The target is a RidA family protein from an unclassified Streptomyces.

Target sequence: MSGVRRISTGAPWEEAFGYSRAVELPNGLVLVAGCTSVINGEIAAGDPYEQTVNSFNVAFAALEQLGLGRDDVVRTRMYITHARDVDDVGRAHKELFDSVRPAASMIIVSGFVDPSLVVEVEVEAYREASES

Starting antibody Fv (H: heavy, L: light, each numbered sequentially; target residues carry no prefix): VH: EVQLVESGGGLIQPGGSLRLSCAASGLTYDNYHDSWVRQAPGKGLEWVSVIRILGSTDYADSVKGRFTISRDNSKNTLYLQMNSLRAEDTAVYYCARKKFSIFSWGQGTLVTVSS VL: DIQMTQSPSSLSASVGDRVTITCQASQDIDRYLNWYQQKPGKAPKLLIYDATTLHTGVPSRFSGSGSGTDFTFTISSLQPEDIATYYCQQTVNGRITFGQGTRLEIK

Modelled complex:
């Protein structure tokens, strides 16, 4: 076995496009797939601040299945559809991560699968090595 | 739809203090944007304060430094602590809870500030 | 703060008339605008959210349009029970602000 752990959350796109919500590598690196504002399996198209919070909560739920959390996040990427939303998305990110300070990027993109979505996030986390 | 019930209004002298409560029906562990909005007699709706999903707060300039919003999730209750009350704070105070794009409103509680 | 400029401040119309109320935001708020009806002594009642979406149970004579900074609320055929004050509300960033209201009367 490769020692790679894979997490599924049951989201329809995971099955349809053949991806995992999160993958943990043997060296402790965790990659979380892009998350959008989905609550109870439904798109929750709130404002950009709300979508940012909801999207990161999807990522945190995946990390929790691996026994990790927000404090283990080392990288965030925020994809947004409109430059006018930078401050609202950034404020949500600061409120979530000010105590953690991951390496972060905010990138303007042309759009997402559903036009009501204006934010998608990616998260990378790191499990510190434990004694063997 | 969530039912919201405000309480704690009444008559108070200028410089006094009151604490308003807003009890939400049902048990929930989710946080929301919860807001206070007021309406002076014969006037329009005026936003007062918000407590956001993650607990950050914001205030209208007219109340900043005097009012404090807080939330107790164990009691499913929103609060507004109002200090140094002035005559211009006389209004019906509504609580409002945002879930996605939809606000649920309470029926309001009257605060009258006069000597 | 995002300022909401609502027009007109008052309006008289006859039963069956088409009524239009406008709201202009001081900056781009995309679709994040709600419309409310308020009757005397009552809390505001949500009619339309996200600029165009009719709230559950609201009659189809009510509609909303617009995005960005310019928004329009329409009653296609005014009914006697529509006497109220109407407000627009921007919903961005938790610092919600309201238009000053439009008092609608019959005749």
């Amino acid at each position: 076995m490769s020692g790679v752990r894979r997490i599924s959350t049951g989201a329809p796109w995971e099955e349809a496009f053949g991806y995992s919500r999160a993958v943990e590598l043997p060296n402790g690196l965790v990659l979380v797939a892009g998350c959008t504002s989905v609550i109870n399996g439904e798109i929750a198209a709130g404002d950009p601040y709300e979508q940012t919070v909801n999207s990161f909560n999807v990522a945190f739920a995946a990390l929790e299945q691996l026994g990790l959390g927000r404090d283990d996040v080392v990288r965030t990427r925020m994809y947004i559809t409109h430059a006018r939303d930078v401050d609202d998305v950034g404020r949500a990110h600061k409120e979530l991560f000010d105590s953690v300070r991951p390496a972060a990027s905010m990138i303007i993109v042309s759009g997402f699968v559903d036009p009501s979505l204006v934010v998608e996030v990616e998260v990378e986390a790191y499990r510190e090595a434990s004694e063997s | 739809e969530v039912q919201l019930v405000e309480s704690g209004g009444g008559l108070i002298q200028p410089g006094g203090s009151l604490r308003l409560s807003c009890a939400a029906s049902g048990l929930t562990y989710d946080n929301y944007h919860d807001s206070w909005v007021r309406q002076a007699p014969g006037k329009g709706l005026e936003w007062v304060s918000v407590i956001r999903i993650l607990g950050s707060t914001d205030y209208a300039d007219s109340v900043k430094g005097r009012f404090t919003i807080s939330r107790d999730n164990s009691k499913n209750t929103l609060y507004l602590q109002m200090n140094s009350l002035r005559a211009e704070d006389t209004a019906v105070y509504y609580c409002a809870r945002k879930k996605f794009s939809i606000f649920s409103w309470g029926q309001g509680t009257l605060v009258t500030v006069s000597s | 703060d995002i300022q909401m400029t609502q027009s007109p401040s008052s309006l008289s119309a006859s039963v069956g008339d088409r009524v239009t109320i406008t709201c202009q935001a001081s900056q781009d708020i995309d679709r994040y605008l709600n419309w409310y009806q308020q009757k005397p002594g009552k809390a505001p009642k949500l009619l339309i959210y996200d600029a165009t979406t009719l709230h559950t149970g609201v009659p189809s004579r009510f509609s909303g349009s617009g995005s960005g900074t310019d928004f329009t609320f329409t009653i296609s055929s005014l009914q006697p029970e529509d006497i109220a004050t109407y407000y627009c509300q921007q919903t961005v960033n938790g610092r919600i602000t309201f238009g000053q209201g439009t008092r609608l009367e019959i005749k």

All structures and binding outcomes here are predicted, and none is measured.

For the H:R52K variant, predicted binding is worse than for the starting design. The substitution trades one positive side chain for another in CDR-H2. Neither design settles into a reliable pose, so contacts cannot explain the difference.

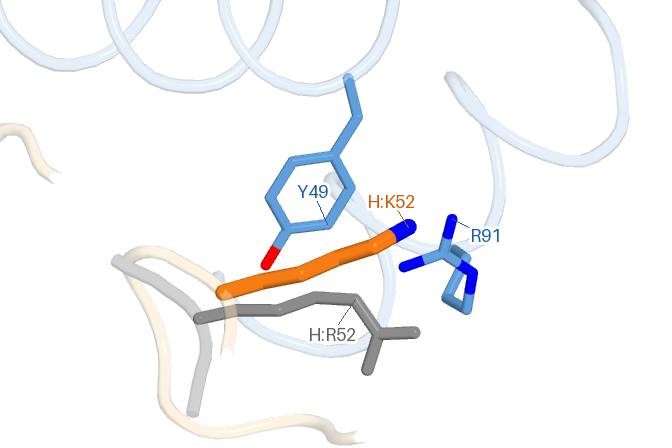
H:R52K beside target Y49 and R91, with the old side chain in gray, the new one in orange and target residues in blue. In every panel, a dashed line is a polar contact in that particular model; only those that persist from model to model count as bonds in the text.

The H:F100Q variant is predicted to bind more tightly than the starting design and becomes the running best. A defined pose emerges, with the CDR-H3 glutamine just grazing target A44, A45 and E50. A polar amide may suit this spot beside a carboxylate better than a phenyl ring, though such light contact explains little.

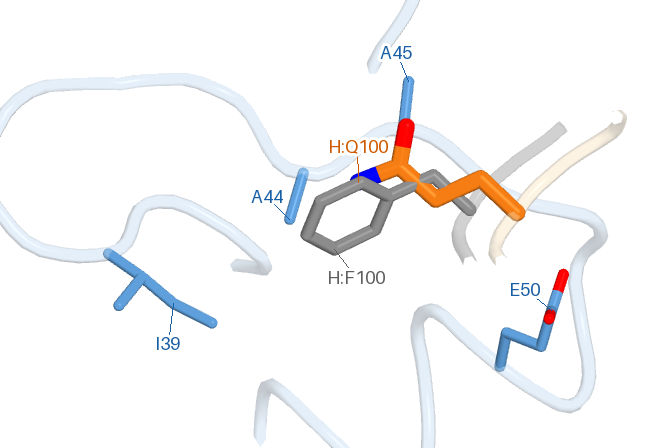
H:F100Q with target I39, A44, A45 and E50.

Per the model, H:L54I probably lowers affinity a great deal. The CDR-H2 leucine rests against V53, E95 and L96 on the target's helices, and with isoleucine the pose becomes uncertain. Both residues are hydrophobic and equal in size, so the patch likely selects for shape, and isoleucine branches closer to the backbone.

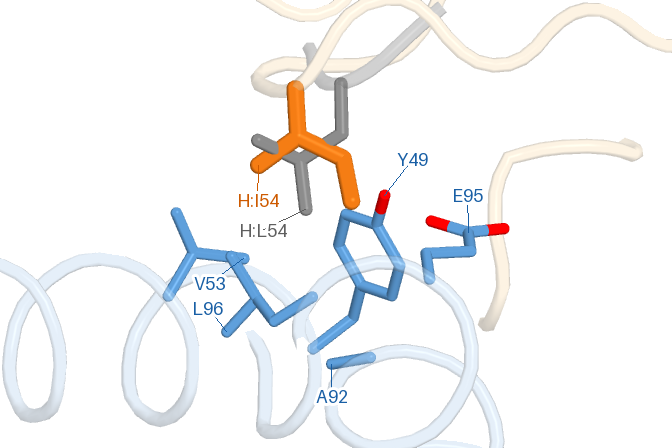
H:L54I with target Y49, V53, A92, E95 and L96.

For L:N93I, the predicted binding is much weakened relative to the running best. This CDR-L3 asparagine hydrogen-bonds to target D88 and R91 and lies against D88. Isoleucine can make neither bond, a plausible reason why no dependable pose remains.

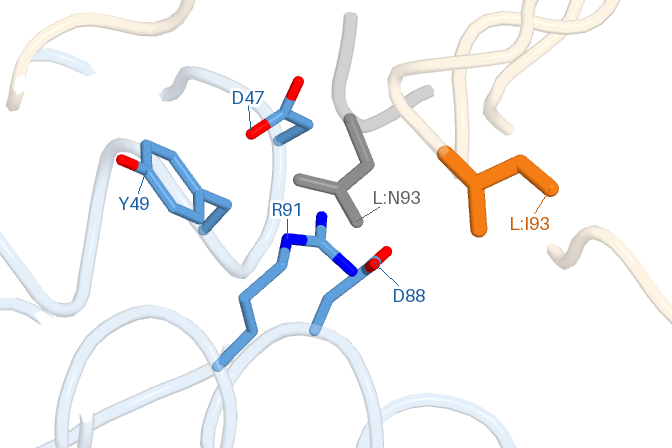
L:N93I with target D47, Y49, D88 and R91.

Relative to the running best, H:N31H makes the modelled interaction neither stronger nor weaker. Neither side chain at this CDR-H1 position keeps a lasting contact with the target, which fits the flat result. The substitution is not kept.

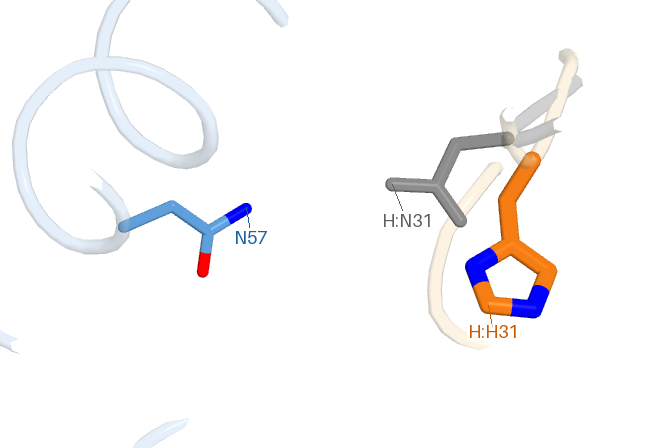
H:N31H with target N57.

With H:L54Q, computed binding comes out far weaker than for the running best. The model no longer places the antibody with confidence. Glutamine offers a polar amide where leucine meets target V53 and L96, probably a poor match for those nonpolar side chains.

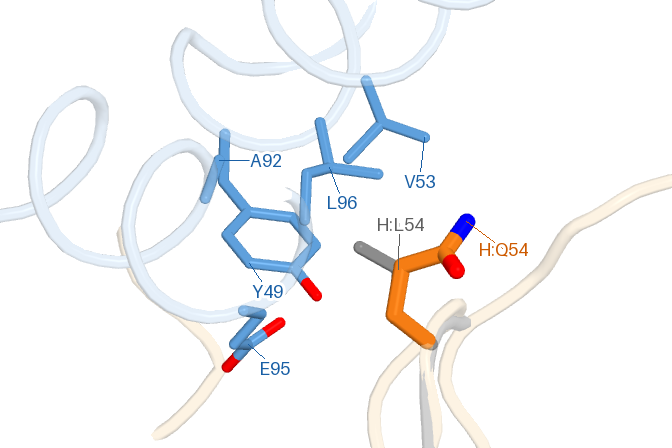
H:L54Q with target Y49, V53, A92, E95 and L96.

For the H:L54D variant, the interface is predicted to be far worse, and again there is no reliable pose. Aspartate branches like leucine but is shorter and charged. It would likely give up the hydrophobic packing while bringing a negative charge toward target E95.

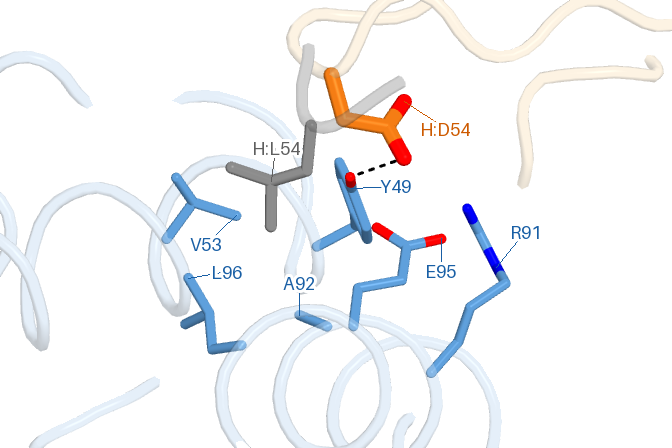
H:L54D with target Y49, V53, R91, A92, E95 and L96.

The H:R52Y + L:L33F variant is expected to bind more tightly, and both substitutions enter the running best. H:R52 lies against target Y49 and R91, putting two positive charges close together. Tyrosine keeps both contacts without that repulsion. Nearby, H:D58 gains a salt bridge to R91, while H:S56 gains a hydrogen bond to R91 and a backbone hydrogen bond to E95.

In CDR-L1, neither L:L33 nor L:F33 holds a steady target contact, and L:D30 loses its packing and salt bridge with target R84. The new contacts cluster around H:Y52, but this design alone cannot separate the two substitutions.

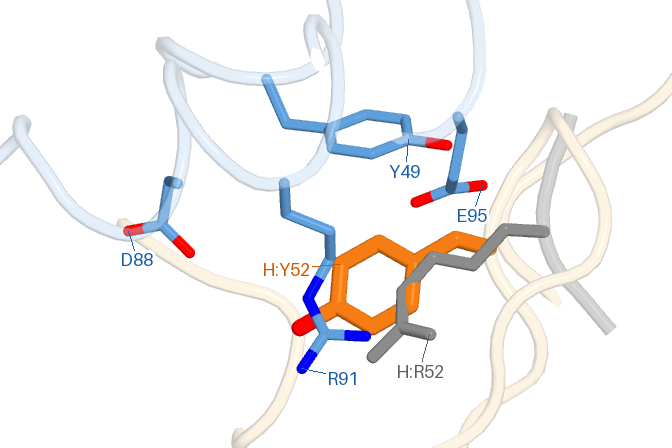
H:R52Y with target Y49, D88, R91 and E95.

Per the model, H:S56H + L:N93Y probably reduces affinity sharply, and the pose becomes unreliable. In the running best, H:S56 hydrogen-bonds to target R91 and E95, while L:N93 only brushes D88. Histidine may be too large for the serine's network, and tyrosine may fit poorly where isoleucine also fares badly. Either or both could be responsible.

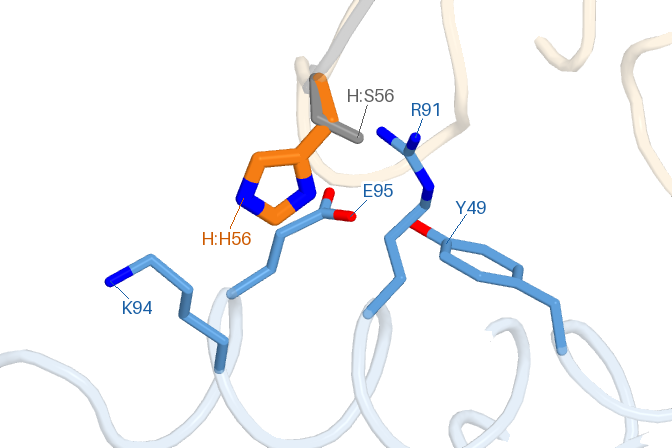
H:S56H, laid onto the earlier design's pose, with target Y49, R91, K94 and E95.

For L:Y32W, the prediction is weakened binding relative to the running best. The CDR-L1 tyrosine lies against target D47 and P48 and hydrogen-bonds to the backbone of G46. Tryptophan retains only a packing contact, with G46, and H:S56 loses its backbone bond to E95. The larger ring apparently cannot sit as well against this target loop.

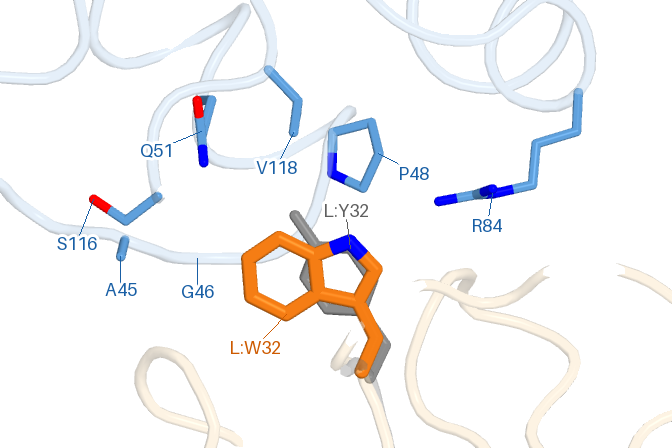
L:Y32W with target A45, G46, P48, Q51, R84, S116 and V118.

Relative to the running best, L:V92W makes the predicted interaction much weaker. The CDR-L3 valine nestles against target P48 and R84, whereas the tryptophan design has no well-defined pose. The space probably accommodates a compact side chain but not an indole.

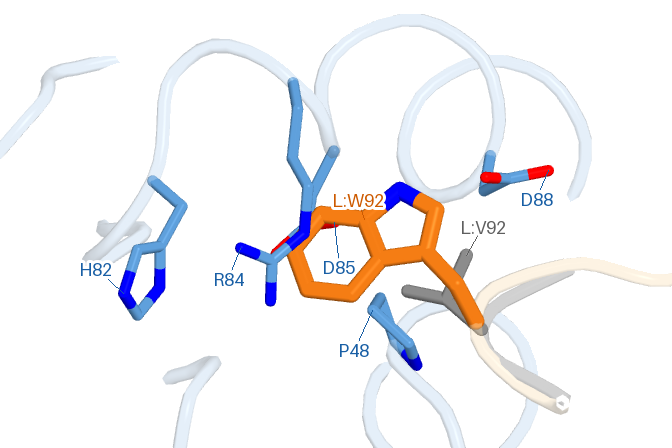
L:V92W, laid onto the earlier design's pose, with target P48, H82, R84, D85 and D88.

With H:Y52R, modelled binding comes out weaker than for the running best. Arginine still touches target Y49 and R91, but the like-charge pairing returns. The H:D58 salt bridge and the two bonds gained by H:S56 disappear, and L:N93 recovering its hydrogen bond and packing with D88 does not compensate. Because L:F33 stays in place, this reversal isolates a benefit from H:Y52, likely because a neutral ring lets R91 engage its other partners.

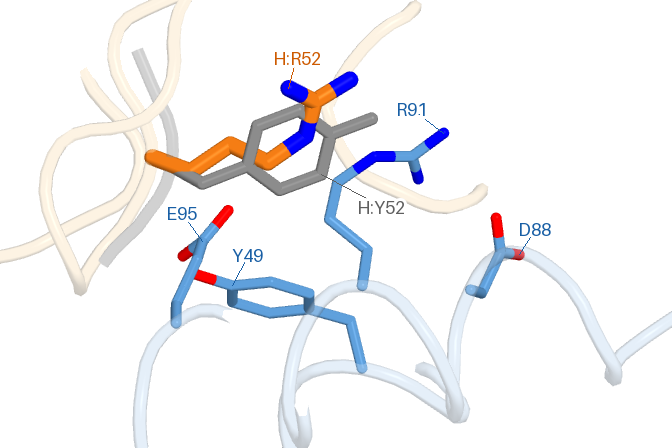
H:Y52R with target Y49, D88, R91 and E95.

For the L:Y32F variant, predicted binding is better, making it the running best. Removing the hydroxyl costs the hydrogen bond to target G46, but the ring stays against D47 and P48 and now also reaches V118. H:Q100 gains a backbone hydrogen bond to E50. Taken with the tryptophan design, this suggests that ring fit matters more here than the bond to G46.

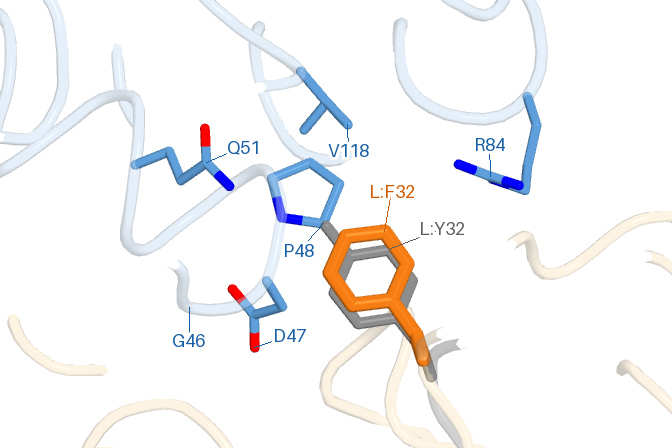
L:Y32F with target G46, D47, P48, Q51, R84 and V118.

The H:L54E + L:F32L variant is predicted to bind far less tightly than the running best, and it has no trustworthy pose. Glutamate would bring a negative charge to the leucine's site on target V53, E95 and L96, while L:L32 lacks the ring that covers D47, P48 and V118. The other results at H:L54 make the glutamate suspect, but neither substitution is tested alone.

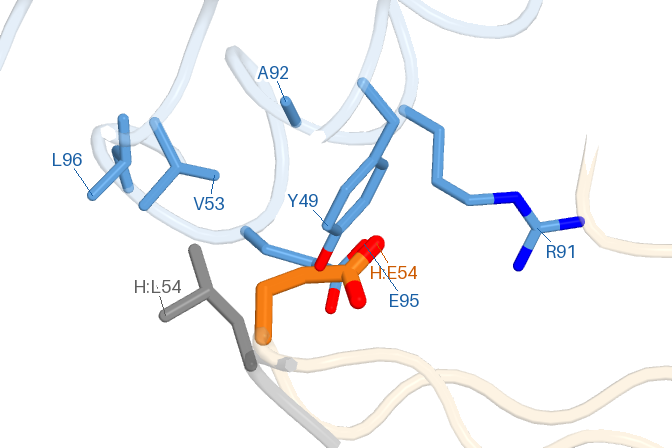
H:L54E, laid onto the earlier design's pose, with target Y49, V53, R91, A92, E95 and L96.

The best design overall carries H:R52Y + H:F100Q + L:Y32F + L:L33F. It is predicted to bind far better than the start, with moderate confidence in the modelled interface.

Final sequence: VH: EVQLVESGGGLIQPGGSLRLSCAASGLTYDNYHDSWVRQAPGKGLEWVSVIYILGSTDYADSVKGRFTISRDNSKNTLYLQMNSLRAEDTAVYYCARKKQSIFSWGQGTLVTVSS VL: DIQMTQSPSSLSASVGDRVTITCQASQDIDRFFNWYQQKPGKAPKLLIYDATTLHTGVPSRFSGSGSGTDFTFTISSLQPEDIATYYCQQTVNGRITFGQGTRLEIK

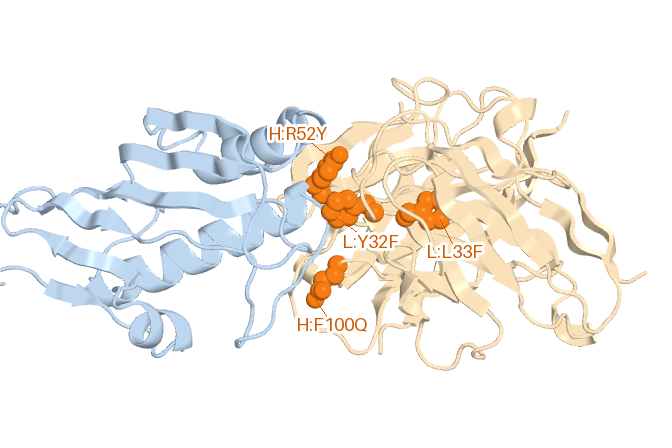
The whole final complex, with the target in pale blue, the binder in pale orange and side chains that differ from the start as orange spheres.

The predictions favor a binder anchored on the target's helices through CDR-H2. H:L54 packs on V53, E95 and L96, and every replacement tried, even isoleucine, fares far worse. Target R91 is best met by neutral, aromatic H:Y52, with small, polar H:S56 and acidic H:D58 alongside. Around target P48, the predictions favor a phenyl ring at L:F32 and a compact side chain at L:V92. They also prefer glutamine to phenylalanine at H:Q100 and asparagine to isoleucine at L:N93.

Other modelled contacts are untested by substitution. H:K98 forms salt bridges with target D47 and E50, and L:D28 forms one with R84. H:H33 and H:I53 pack on Y49 and E50, and L:R31 hydrogen-bonds to the backbone of S116.

The predictions argue against positive charge beside target R91 at H:Y52, polar or differently branched side chains at H:L54, and tryptophan at L:F32 or L:V92.